# Side-chain changes in a minibinder against ribosomal protein bL20

Target, large ribosomal subunit protein bL20 from Erythrobacter litoralis: MPRIKRGVTTRQKHKRLLDQAKGYRGRRKNTIRIARQAVEKAGQYAYRDRKVKKRSFRALWIQRINAAVRAEGLTYSQFMHGVKLAGIELDRKVMADLAMNEEAAFKSVIDQAKAALPA

Starting minibinder, 94 residues: GKSREELLEEIFELLVQWEDLIIAQYARALEVRGNPELSRRILSQAKSAEAHLDHYERAEKKVEAGELTKPQIQLVIAIMQAILAYFQRKFNQN

Here is the predicted structure of the unmutated complex.
Amino acid sequence: MPRIKRGVTTRQKHKRLLDQAKGYRGRRKNTIRIARQAVEKAGQYAYRDRKVKKRSFRALWIQRINAAVRAEGLTYSQFMHGVKLAGIELDRKVMADLAMNEEAAFKSVIDQAKAALPA
Amino acid sequence: GKSREELLEEIFELLVQWEDLIIAQYARALEVRGNPELSRRILSQAKSAEAHLDHYERAEKKVEAGELTKPQIQLVIAIMQAILAYFQRKFNQN
Repeated sequence: MPRIKRGVTTRQKHKRLLDQAKGYRGRRKNTIRIARQAVEKAGQYAYRDRKVKKRSFRALWIQRINAAVRAEGLTYSQFMHGVKLAGIELDRKVMADLAMNEEAAFKSVIDQAKAALPA
Repeated sequence: GKSREELLEEIFELLVQWEDLIIAQYARALEVRGNPELSRRILSQAKSAEAHLDHYERAEKKVEAGELTKPQIQLVIAIMQAILAYFQRKFNQN
């Protein structure tokens, strides 16, 4: 008895779903902000920006990333270029940790970086 | 292969998972405020995770604008998944 609405395309339905998702995520972003502010207020001690000028392990992190990417047929420069084309800045410490401790996940990232590079 | 719409839906699902993780960790930092060292560590890690989420939100905007190829979108998804696993492990160590 009920008829499917005419004129509603898959594209229009998808756009409507995306608009609803954006509203949901906007509310969750506000929740994050409120939660962060509550923790910071409750702490009451100075949140020092501990931008510690530590001895950098950057070269070690690059060495670890490079070893992992070369095992999959990329140079470090090619890998970083693919990631940059996707518009993401990578934390080298995090990536080196992934190469050591989340090997399957990092291999998937490398494979996708290969696919993202121009021919 | 997946359509661009399917890939965008995957990104939205991942963004929600990221947001859930961050909300839970800020809530935990408040809950354990009687242990300042632990609370400060969780707060610092949650703020780091939030900075990563900001990058992914910007990438999501580029996908909506048609600025990324399908392989580039798949790379974004792979990175979001891998770094989510990293933060889950770091938070579990607390």

The site had two parts. Binder helices 1 and 2 lay along a largely basic helical stretch of the target, from H14 to E40, forming salt bridges alongside nonpolar contacts. Binder helix 3 covered a hydrophobic patch around target V83, I88, L90 and V109, bordered by the acidic D97 and E102.

All structures and outcomes came from computed predictions, and none was measured. Each mutant was built on and compared with the current lead, initially the starting design.

## D54Y/L75V

Binder D54 formed a salt bridge with target K29, while binder L75 sat among target V83, A86, V109, Q112, A113 and A116. Predicted affinity was about unchanged, and the pair was not kept. Y54 had no steady partner, and the shorter V75 reached only target A86 and Q112, so the interface apparently tolerated some thinning.

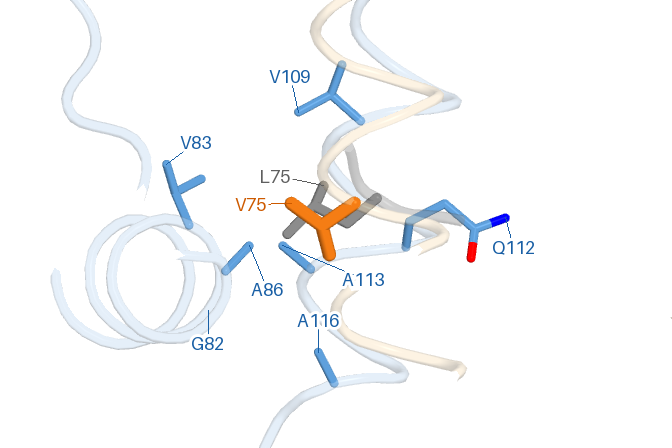
L75V near target A86, V109 and Q112, with the old side chain gray, the new one orange and target residues blue. Each close-up shows one of several predicted models, with close polar atoms joined by dashes; the description keeps to bonds found in a majority of the models.

## L43Y/Q72R

L43, in binder helix 2, touched target V39, E40 and Y47, and Q72, in helix 3, touched target L85, A86 and A116. The calculation had no real preference, so the current lead stayed. Y43 hydrogen-bonded to target E40 and reached Y45, whereas R72 retained only target L85.

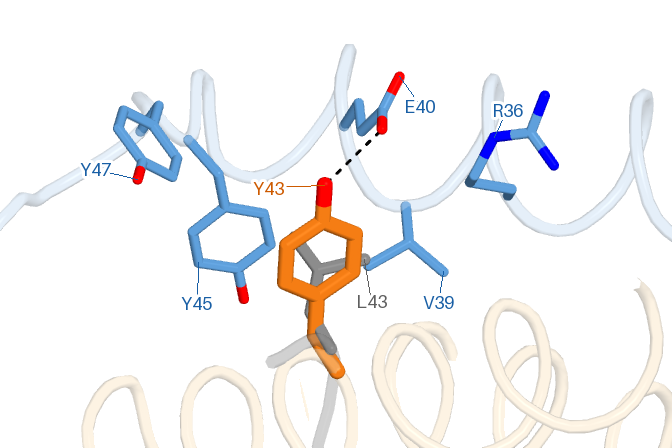
L43Y beside target V39, E40, Y45 and Y47.

## A59T

A59, in binder helix 2, only grazed target A86. The mutant was strongly disfavored by the calculation and was dropped. It could not be placed reliably on the target, leaving no contacts to interpret. A branched side chain may be too bulky here.

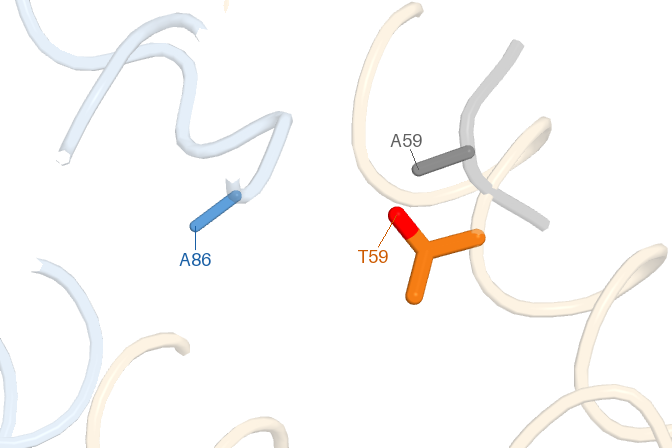
A59T next to target A86.

## E64Y/Y86F

Binder E64 paired with target K22, and binder Y86 rested against target V94 and D97. Predicted affinity held roughly level, and neither change was adopted. Y64 traded the salt bridge for contacts with target H14, L17 and L18. F86 kept both of the tyrosine's partners, suggesting that the hydroxyl mattered little.

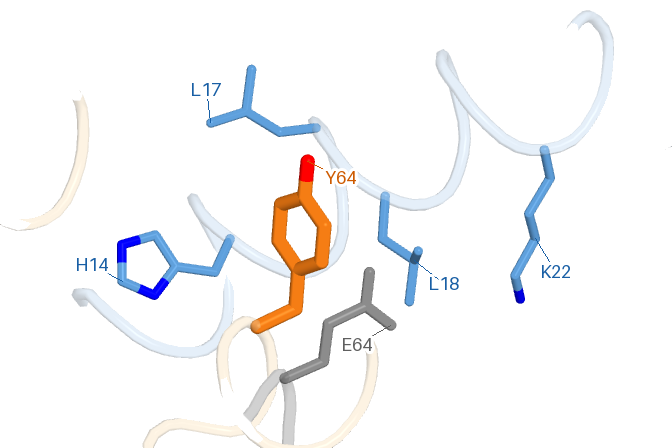
E64Y with target H14, L17, L18 and K22.

## V16Y/I23V

In binder helix 1, V16 touched target Y24, and I23 touched target R28, T31 and I32. The mutant was expected to bind about as well as the current lead and was set aside. Y16 spread over target A21, Y24 and R25, hydrogen-bonding to the A21 backbone, while V23 lost target R28. The gain and loss may have cancelled.

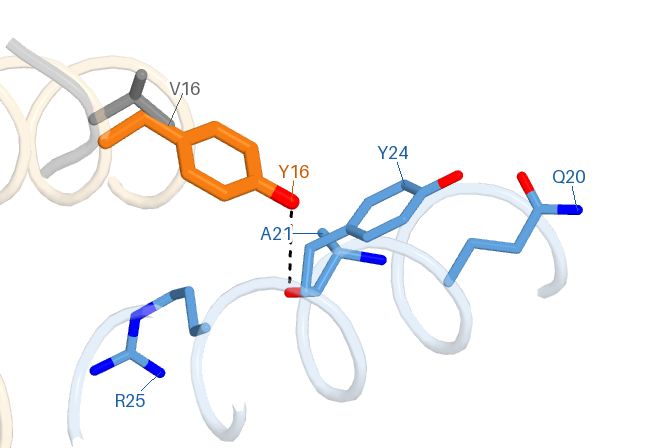
V16Y near target A21, Y24 and R25.

## L15Y

L15, in binder helix 1, lay against target R25. Predicted affinity hardly moved, and leucine stayed. The tyrosine met the same arginine and found no further partner for its ring or hydroxyl.

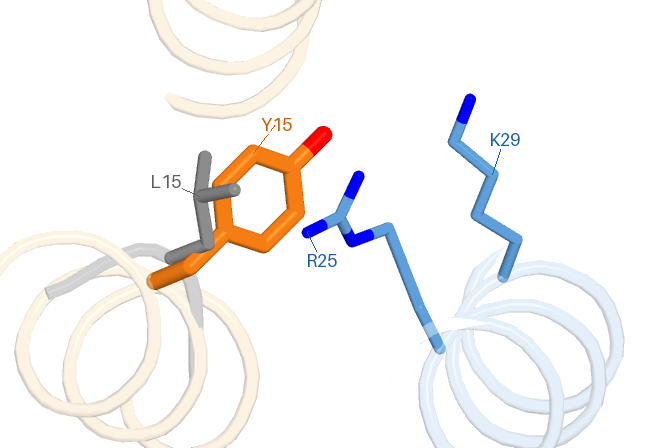
L15Y beside target R25 and K29.

## A59I/Y86R

Binder A59 lay at the edge of target A86, and binder Y86 contacted target V94 and D97. Predicted affinity fell sharply, and the pair was discarded. The binder shifted, with I59 against target E89 and R86 forming salt bridges to target D97 and E102. Crowding at position 59, loss of the ring at 86, or both could have been responsible.

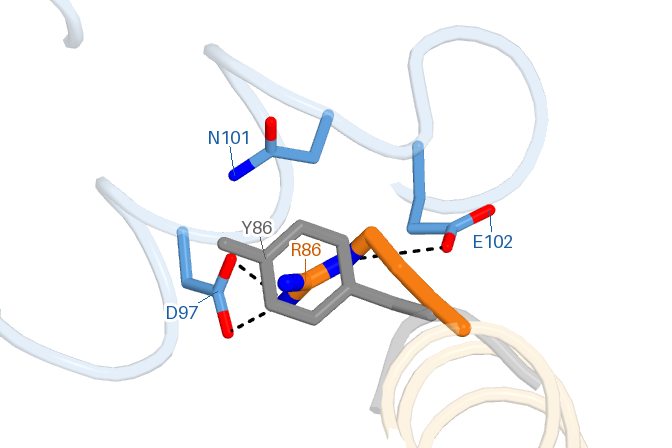
Y86R with target D97, N101 and E102, the old binder laid onto the new pose.

## Y26W

Y26, in binder helix 1, covered target I32, A35, R36 and V39. The calculation rated the mutant about equal, so tyrosine was retained. W26 kept all those partners except I32, suggesting that either aromatic ring suited this surface.

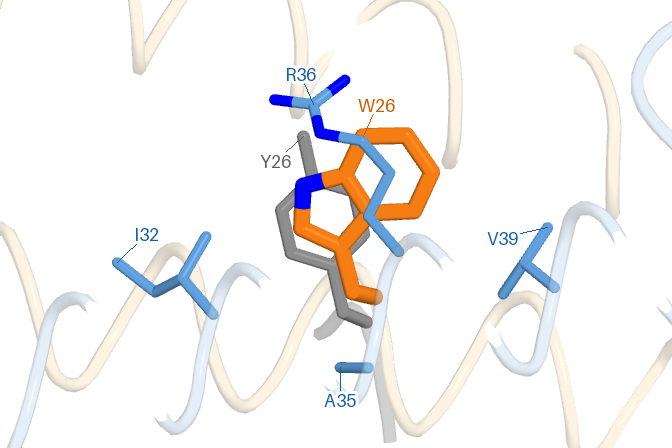
Y26W against target I32, A35, R36 and V39.

## Y86R

The helix 3 tyrosine that touched target V94 and D97 was now replaced alone. The mutant was expected to be a much weaker binder and was not kept. No dependable bound arrangement emerged, but the result showed that this change was costly even without A59I.

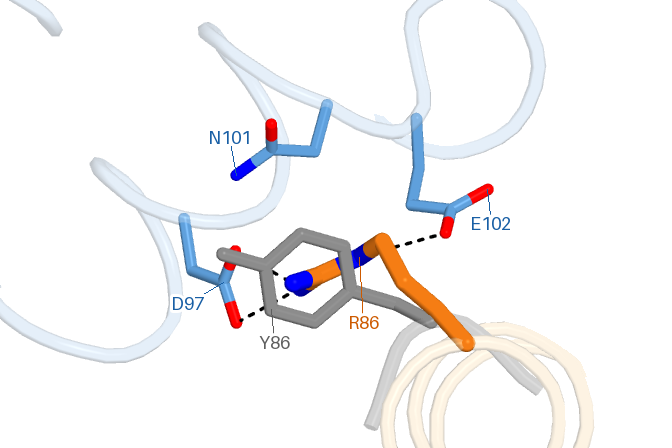
Y86R near target D97, N101 and E102, with the old binder superimposed on the new pose.

## A85R

A85, in binder helix 3, made only marginal contact with target E102. Predicted affinity fell steeply, and alanine stayed. R85 formed a salt bridge with that glutamate, while the distant bridge from binder E19 to target R25 disappeared. That bridge had also vanished in neutral mutants, so the contacts did not explain the fall.

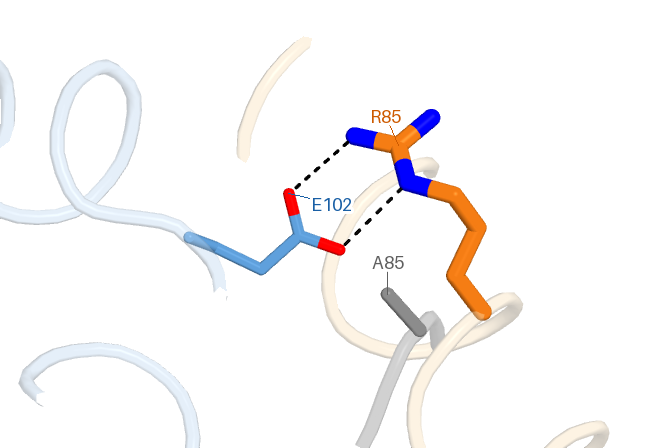
A85R beside target E102.

## L43Y

Binder L43, which touched target V39, E40 and Y47, was changed this time without Q72R. Predicted affinity rose slightly, and the mutant became the current lead. Y43 lay against target V39, E40 and Y45 and hydrogen-bonded to E40, while binder S39 and R40 also engaged Y45. Tyrosine probably suited this mixed surface by offering both a ring and a polar tip. Q72R may have masked that small benefit earlier.

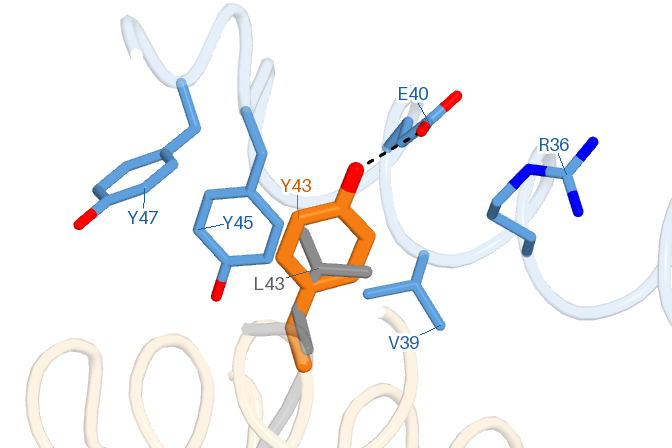
L43Y among target V39, E40, Y45 and Y47.

## I79F

I79, in binder helix 3, pointed into the patch formed by target V83, I88, L90 and V109. The change was slightly favored by the calculation and joined L43Y in the current lead. The phenylalanine kept those partners and also reached target M95, probably filling the hydrophobic hollow more completely.

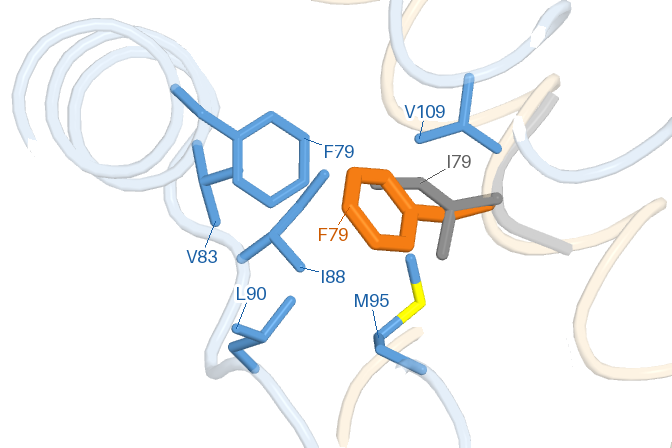
Binder I79F among target V83, I88, L90, M95 and V109.

## H55V

In the current lead, H55 of binder helix 2 hydrogen-bonded to the backbone of target G87 and E89 and leaned on I88 and E89. The mutant was expected to be a weaker binder and was dropped. V55 touched target I88 and L90 but made no hydrogen bonds. The exposed backbone of this loop likely needed a polar partner.

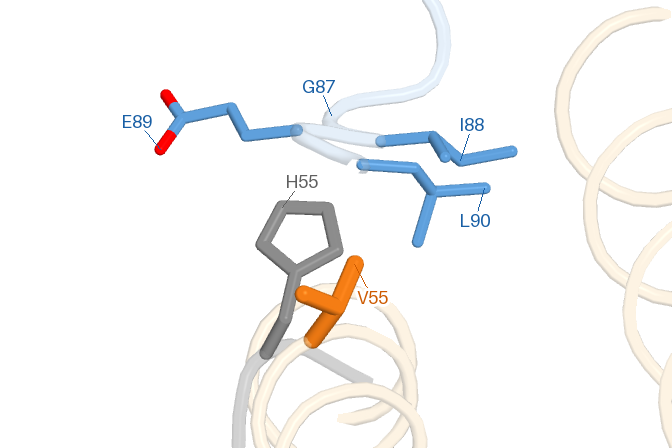
H55V at the target loop of G87, I88, E89 and L90.

## Y86R with L43Y/I79F in place

Binder Y86 still rested on target V94 and D97 when it was changed in the updated lead. The calculation strongly disfavored the mutant, and tyrosine remained. The binder moved on the target, and R86 touched only target A105. A flexible, charged chain apparently could not replace the flat surface that tyrosine or phenylalanine supplied.

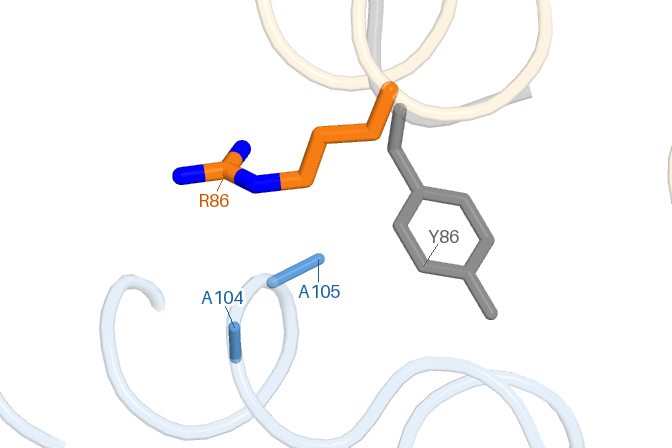
Y86R near target A104 and A105, with the old binder overlaid on the new pose.

## V16I/H55N

Binder V16 touched target Y24, and binder H55 hydrogen-bonded to the backbone of target G87 and E89. Predicted affinity rose, and both changes entered the current lead. I16 reached target R25 as well as Y24, and N55 preserved the loop hydrogen bonds with a smaller side chain. Extra packing, a better fit at the loop, or both may have helped, but neither change was tested alone.

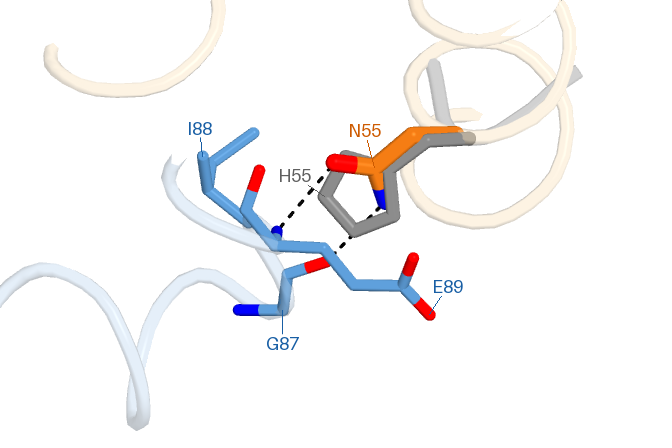
H55N beside target G87, I88 and E89.

## The final design and what the target wants

The best design, V16I/L43Y/H55N/I79F, had a confidently modelled interface and was expected to be a much stronger binder than the start.

Final sequence: GKSREELLEEIFELLIQWEDLIIAQYARALEVRGNPELSRRIYSQAKSAEAHLDNYERAEKKVEAGELTKPQIQLVIAFMQAILAYFQRKFNQN

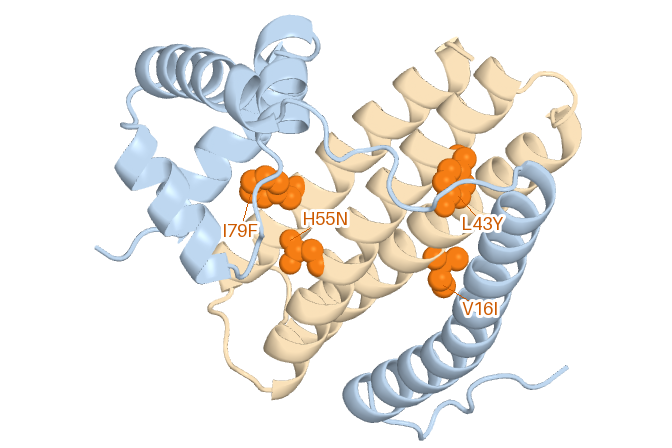
The final complex, with the target pale blue, the binder pale orange and side chains that differ from the start as orange spheres.

Along the target's basic stretch, the predictions favor nonpolar or aromatic side chains at binder positions 12, 16, 23 and 26, and slightly prefer tyrosine to leucine at 43. Acidic binder residues 19, 20, 50 and 57 supply salt bridges there, although they were never varied. On the other part of the site, the predictions favor a hydrogen-bonding residue such as asparagine at binder position 55, a large hydrophobic one such as phenylalanine at 79, and an aromatic ring at 86.

They disfavor valine at binder position 55 and arginine at 85 or 86, even with acidic target residues nearby. They also favor leaving alanine at 59, since both mutants with a larger residue there had much lower predicted affinity.